A nanobody against a DUF6950 protein from Paracoccus

The target was a DUF6950 domain-containing protein from Paracoccus, possibly a single domain of it, and the binder was a 117-residue nanobody. All structures and effects on binding described here came from computation, not from laboratory measurement.

Target sequence: MADRLGAFVEATASRPWDWATDNCTFWVADWALMRWGADFAARYRDRCRSEADAAALTAGGLVALVEPEIALPRKDAPAEGDIGVIEFRGRQVSAIWSGSHWLIRTPRGVAMVRARAIAIWGD

Starting nanobody: QVQLQESGGGLVEAGGSLRLSCLGSGLISSFLFVGWFRQAPGKEREFVASIPTFGDWTNYADSVKGRFTISRDNAKNTVYLQMSSLKPEDTAVYYCAGYDGGGRWVWGQGTQVTVSS

This is the structural model for those sequences.
Amino acid sequence: MADRLGAFVEATASRPWDWATDNCTFWVADWALMRWGADFAARYRDRCRSEADAAALTAGGLVALVEPEIALPRKDAPAEGDIGVIEFRGRQVSAIWSGSHWLIRTPRGVAMVRARAIAIWGD
Amino acid sequence: QVQLQESGGGLVEAGGSLRLSCLGSGLISSFLFVGWFRQAPGKEREFVASIPTFGDWTNYADSVKGRFTISRDNAKNTVYLQMSSLKPEDTAVYYCAGYDGGGRWVWGQGTQVTVSS
Repeated sequence: MADRLGAFVEATASRPWDWATDNCTFWVADWALMRWGADFAARYRDRCRSEADAAALTAGGLVALVEPEIALPRKDAPAEGDIGVIEFRGRQVSAIWSGSHWLIRTPRGVAMVRARAIAIWGD
Repeated sequence: QVQLQESGGGLVEAGGSLRLSCLGSGLISSFLFVGWFRQAPGKEREFVASIPTFGDWTNYADSVKGRFTISRDNAKNTVYLQMSSLKPEDTAVYYCAGYDGGGRWVWGQGTQVTVSS
């Protein structure tokens, strides 16, 4: 798992930030798609072109937006490579668990953070 | 744009084996990963297996683990699905798909696999 997650990060970290293709939620969705074969963001990818679009889609909360689309079990604690929504700087952000930190996609790349998980999914 | 073409489907008895091929018209290494999906009549398309272009690890649906093997031959620009211990419930149209990130997919036209009891 660690080698696979590390390689995914290396393959994707240099891609430019793009609200339509490469943002915090769609980055996590690409990981989940590669790992489990289902794209929980599929319904939203063509409805998001800008920061304003993202804000409108997530107005009711990121967990409320993505949870109905995620077929994976909800968990109390993450295992390496599990996905989640964390509370970070007063916002809900999609993330991947590295085994020790949450990984998030930012405009500057991929950051490792410690944060409270609001929801966790995995197998 | 790379186009994908599946081959190798057919009729096989339960317990048998079959190897599917997915050939790209251009470099399949341009995708983040190549995967196999399948769809049985009246059912939704489901994930079968995937292999990333940037590494050699593989992912499998639980229903096929231990029976199916995905592999890649870069020199032949081809991805394979080796299917063994086939069951009637494996009957489906099998699709090869290349994923370029951000929701961008290239799909093959599919190849029928029928497993008789």

Residues are numbered sequentially along each chain, not by an antibody scheme. The site on the target was largely helical. It offered a nonpolar patch formed by A7, F8, A11, L33 and M34, along with the charged R4, D30, R35 and R45 and the loop residues R15, T21 and D22.

The starting nanobody covered that patch with F33 of CDR1 and F54 and W57 of CDR2, while its CDR3 formed hydrogen bonds to target R15 and D30. Each variant was made from, and compared with, the baseline, meaning the best design up to that point.

D100L, in CDR3, left the nanobody a stronger predicted binder and became the baseline. Leucine kept the aspartate's hydrogen bond to target R15, which was made through the backbone. Elsewhere, binder W105 lost its packing on target L33, but binder R104 gained packing on target T21 and a salt bridge to D22. Removing a nearby negative charge may have freed that arginine to pair with the target.

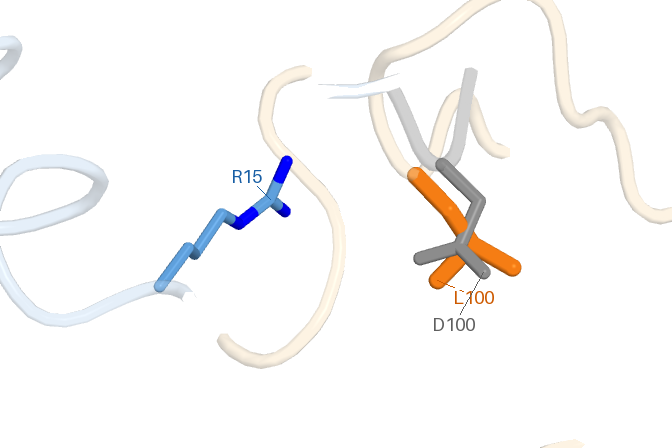
D100L beside target R15, with the old side chain in gray, the new one in orange and target residues in blue. The close-ups each come from a single predicted structure, whose polar contacts are dashed; the discussion ignores those that don't recur across predictions.

With G103A, also in CDR3, predicted binding weakened, and the mutation was dropped. The glycine had only grazed target D30 and R45, whereas alanine packed against R45, and CDR2 picked up further contacts. The added contacts did not explain the loss; the loop may have needed glycine's backbone freedom.

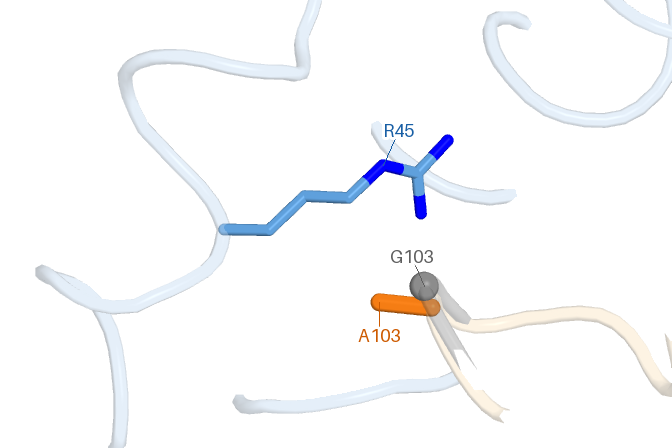
G103A with target R45.

Predicted affinity following G103W turned out far lower. With tryptophan in place of the glycine near target D30 and R45, the nanobody could not be placed reliably on the target. The large ring plausibly had no room there.

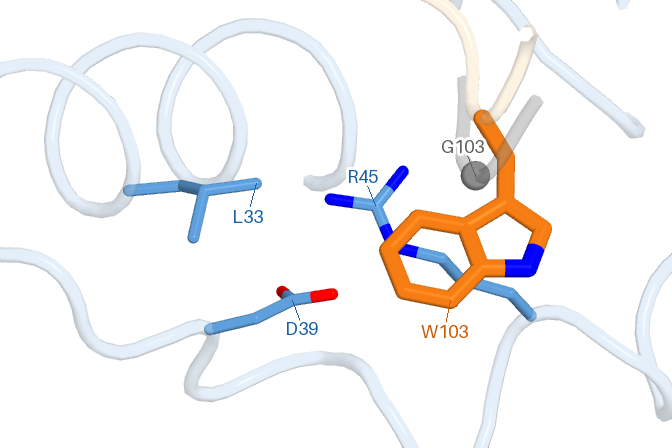
G103W with target L33, D39 and R45.

Once L32E was introduced into CDR1, the nanobody became a much weaker predicted binder. Leucine had rested against target T12 and M34, and glutamate gave no dependable model of the complex. A carboxylate is costly to shield from water, and it probably suited this partly nonpolar spot near target D30 poorly.

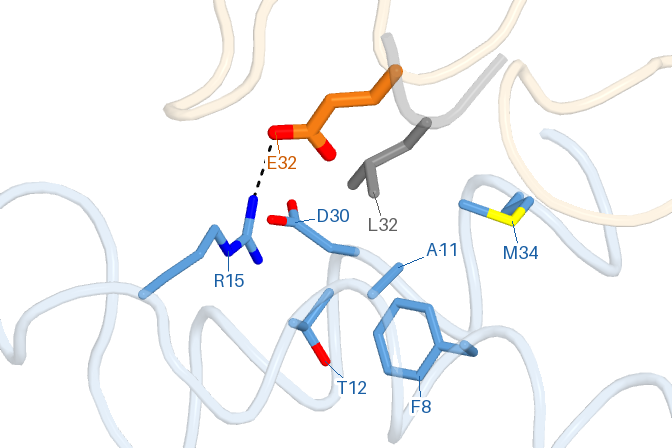
L32E among target F8, A11, T12, R15, D30 and M34.

In simulations of the complex, the CDR3 variant W105Y was predicted to bind more favorably than the baseline, which it replaced. Tryptophan and tyrosine both merely brushed target L33, so the contacts offered no explanation. The smaller, more polar ring may have sat more comfortably at the interface edge.

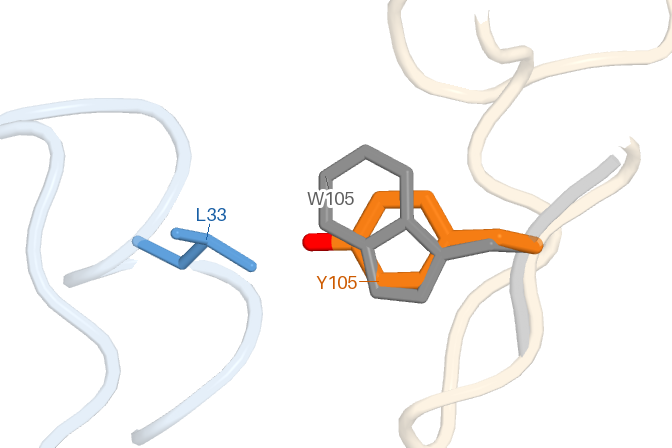
W105Y with target L33.

The G103Q mutant was expected to bind far less avidly than the baseline. Glutamine packed on target R45, which glycine had hardly reached, and CDR2 made new contacts with target M34 and R35. However, binder L32, F54 and R104 lost their packing on target M34, A11 and T21, respectively. A side chain here seemed to shift the fit of all three loops.

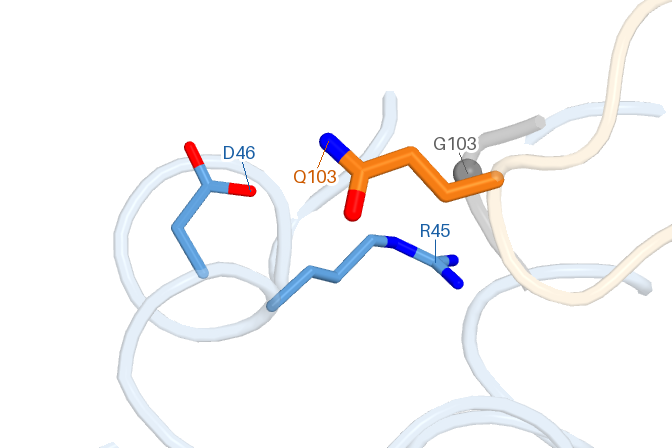
G103Q with target R45 and D46.

G102T, in CDR3, left the nanobody a much weaker predicted binder. Threonine preserved glycine's backbone hydrogen bond to target D30, but binder R104 lost both its packing on target T21 and its salt bridge to D22. The side chain probably altered the loop enough to displace the arginine.

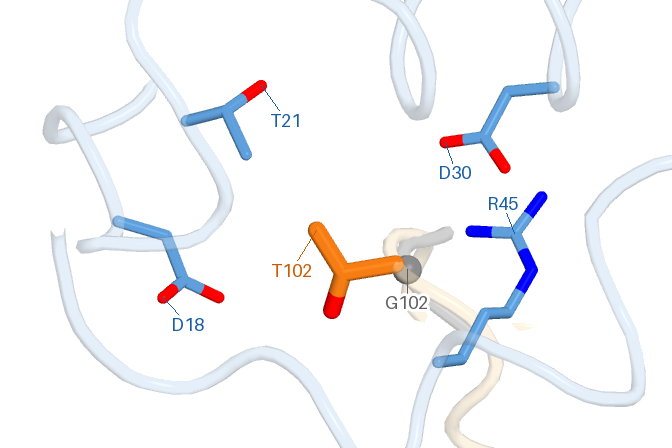
G102T with target D18, T21, D30 and R45.

With F54Y, in CDR2, predicted binding held about steady, and the baseline kept its phenylalanine. That ring had contacted target A7, F8, A11 and M34, whereas tyrosine contacted only A7, perhaps because its hydroxyl was ill suited to the nonpolar patch. Binder L32 also lost target M34. New packing of binder P52 on target M34 and binder W57 on target R35 may have compensated.

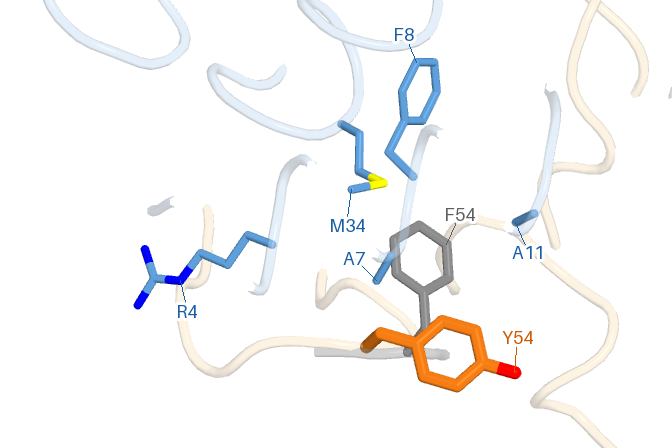
F54Y with target R4, A7, F8, A11 and M34.

Computed affinity following G103E turned out far lower. Glutamate might in principle have paired with target R45, which the glycine lightly touched, but no trustworthy binding arrangement emerged. Since neutral replacements had also fared poorly, the loss of glycine was a likelier common cause than charge.

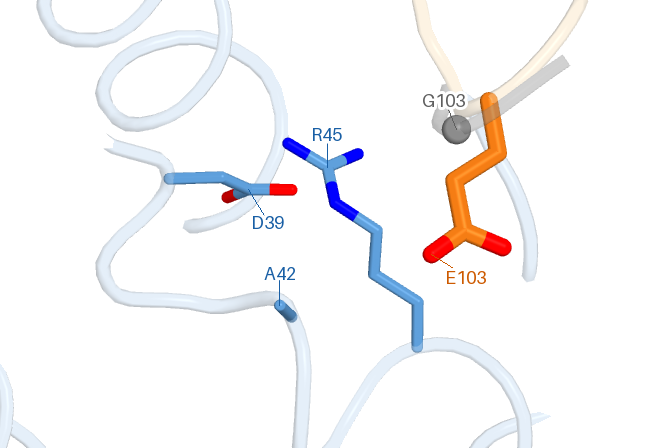
G103E with target D39, A42 and R45.

Once L32W was introduced, the nanobody became a weaker predicted binder. Tryptophan kept leucine's contact with target T12 but exchanged M34 for R15 and D30, and the salt bridge from binder R104 to target D22 disappeared. Taken with L32E, this suggested a preference for a nonpolar side chain of moderate size.

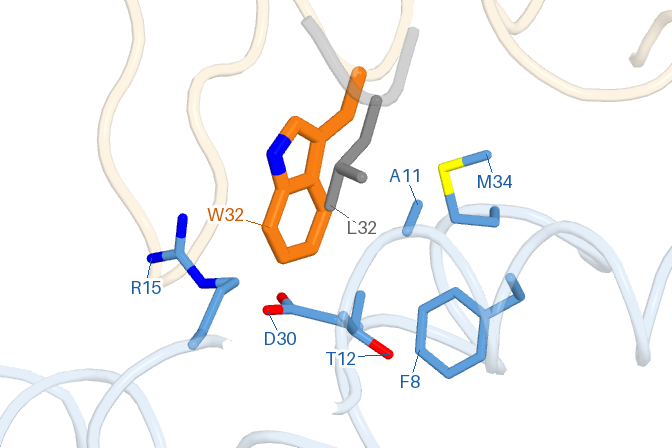
L32W among target F8, A11, T12, R15, D30 and M34.

In simulations, the G102S variant was computed to bind far less favorably than the baseline. Serine retained the backbone hydrogen bond to target D30, packed on target T21 and added a hydrogen bond to its backbone. Yet, as with threonine, binder R104 lost its salt bridge to target D22. Even a small side chain here apparently disturbed more than a new hydrogen bond could repay.

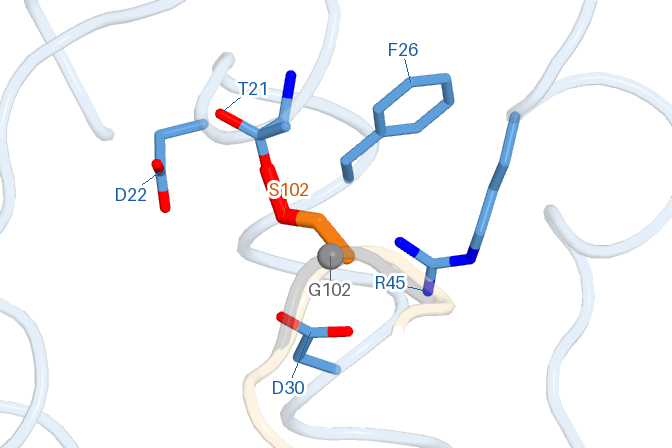
G102S with target T21, D22, F26, D30 and R45.

The P52A mutant, in CDR2, was expected to bind more avidly than the baseline, and it was carried forward. Proline and alanine each made only glancing contact with target M34, leaving the gain unexplained by contacts. Release of proline's backbone constraint may have let the loop settle better.

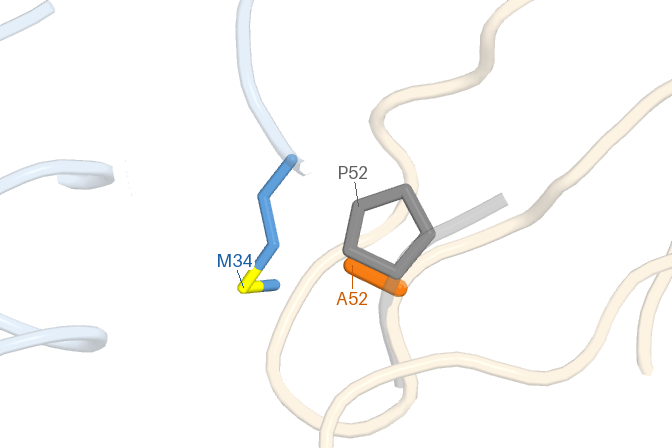
P52A with target M34.

Y99V, in CDR3, left the nanobody a much weaker predicted binder. Tyrosine had hydrogen-bonded to target D30 and packed on both D30 and L33, while valine scarcely reached D30. Framework residue F47 of the binder gained a contact with target G37, but this was presumably a poor substitute for a ring and hydroxyl that served neighboring nonpolar and acidic residues at once.

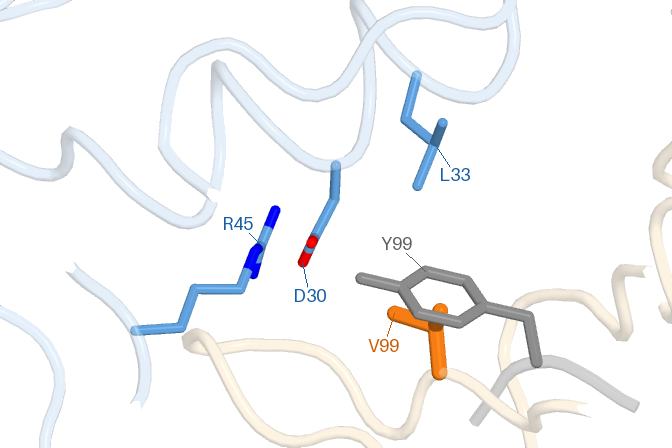
Y99V with target D30, L33 and R45.

With G101F, in CDR3, predicted binding weakened. Glycine had lain lightly against target R15 and D30. Phenylalanine packed on target T21 instead, and binder L100 lost its backbone hydrogen bond to target R15, suggesting that the ring was accommodated by moving the adjacent backbone.

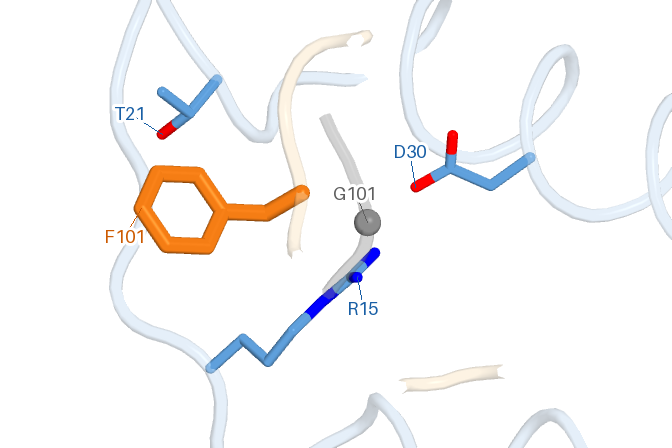
G101F with target R15, T21 and D30.

Predicted affinity following G55A, in CDR2, turned out higher, and this variant became the baseline. Glycine had made no persistent target contact, and alanine just reached target A7. So faint a contact was a thin explanation, although the methyl group may also have steadied the loop beside binder F54.

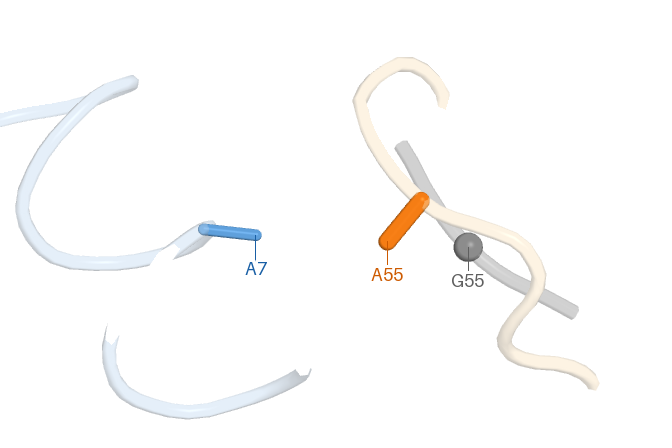
G55A with target A7.

Once G103P was introduced, the nanobody became a far weaker predicted binder and was set aside. Proline packed on target R45, which glycine had only skimmed, but binder G102 lost its backbone hydrogen bond to target D30, and binder L32 moved from target T12 to D30. The rigid ring probably distorted a turn that depended on glycine.

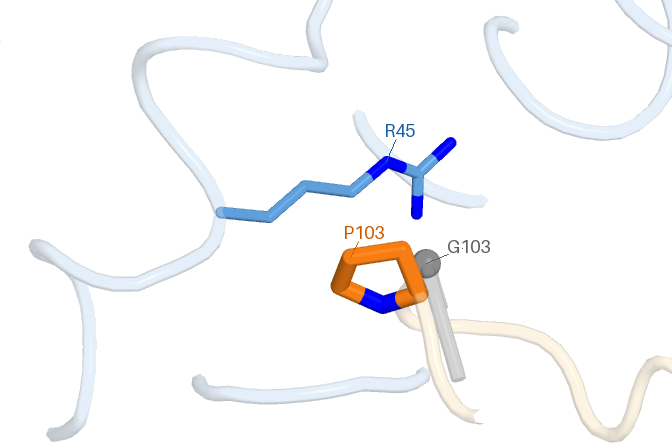
G103P with target R45.

The best design overall was D100L/W105Y/P52A/G55A. It was predicted to bind far better than the starting nanobody, and its interface was modelled with confidence.

Final nanobody: QVQLQESGGGLVEAGGSLRLSCLGSGLISSFLFVGWFRQAPGKEREFVASIATFADWTNYADSVKGRFTISRDNAKNTVYLQMSSLKPEDTAVYYCAGYLGGGRYVWGQGTQVTVSS

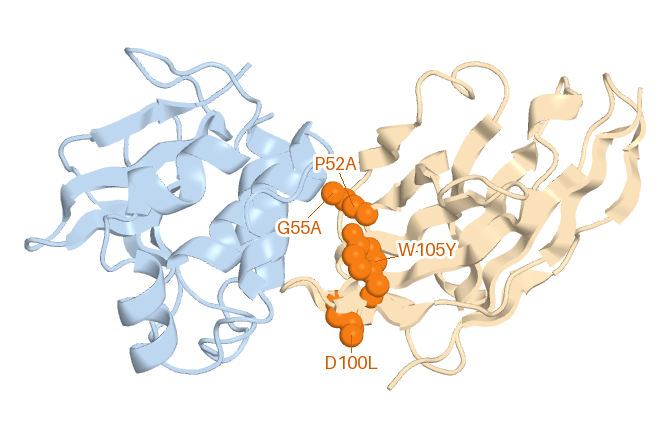
The whole final complex, with the target in pale blue, the binder in pale orange and the side chains that differ from the start as orange spheres.

The predictions favored a binder that covered the target's nonpolar helical patch with aromatic side chains. Binder F54 lay on target A7, F8, A11 and M34, with tyrosine about as good. Binder F33 covered target L33 and M34, W57 lay on target R4, W31, M34 and R35, and N59 hydrogen-bonded to the target's M34 backbone, although these three were never varied. Against target T12, binder position 32 did better with leucine than with an acidic or bulky residue.

On the polar side, the predictions favored binder Y99 against target D30 and L33, backbone hydrogen bonds from binder L100 to target R15 and binder G102 to target D30, and a salt bridge from binder R104 to target D22. The gains came from leucine in place of aspartate at binder position 100 and from modest changes at the margins, namely alanine at 52 and 55 and tyrosine at 105. The changes to avoid were shortening Y99 to valine and replacing the binder's glycines at 101 to 103, where every substitution tried lowered predicted binding, even when it added contacts.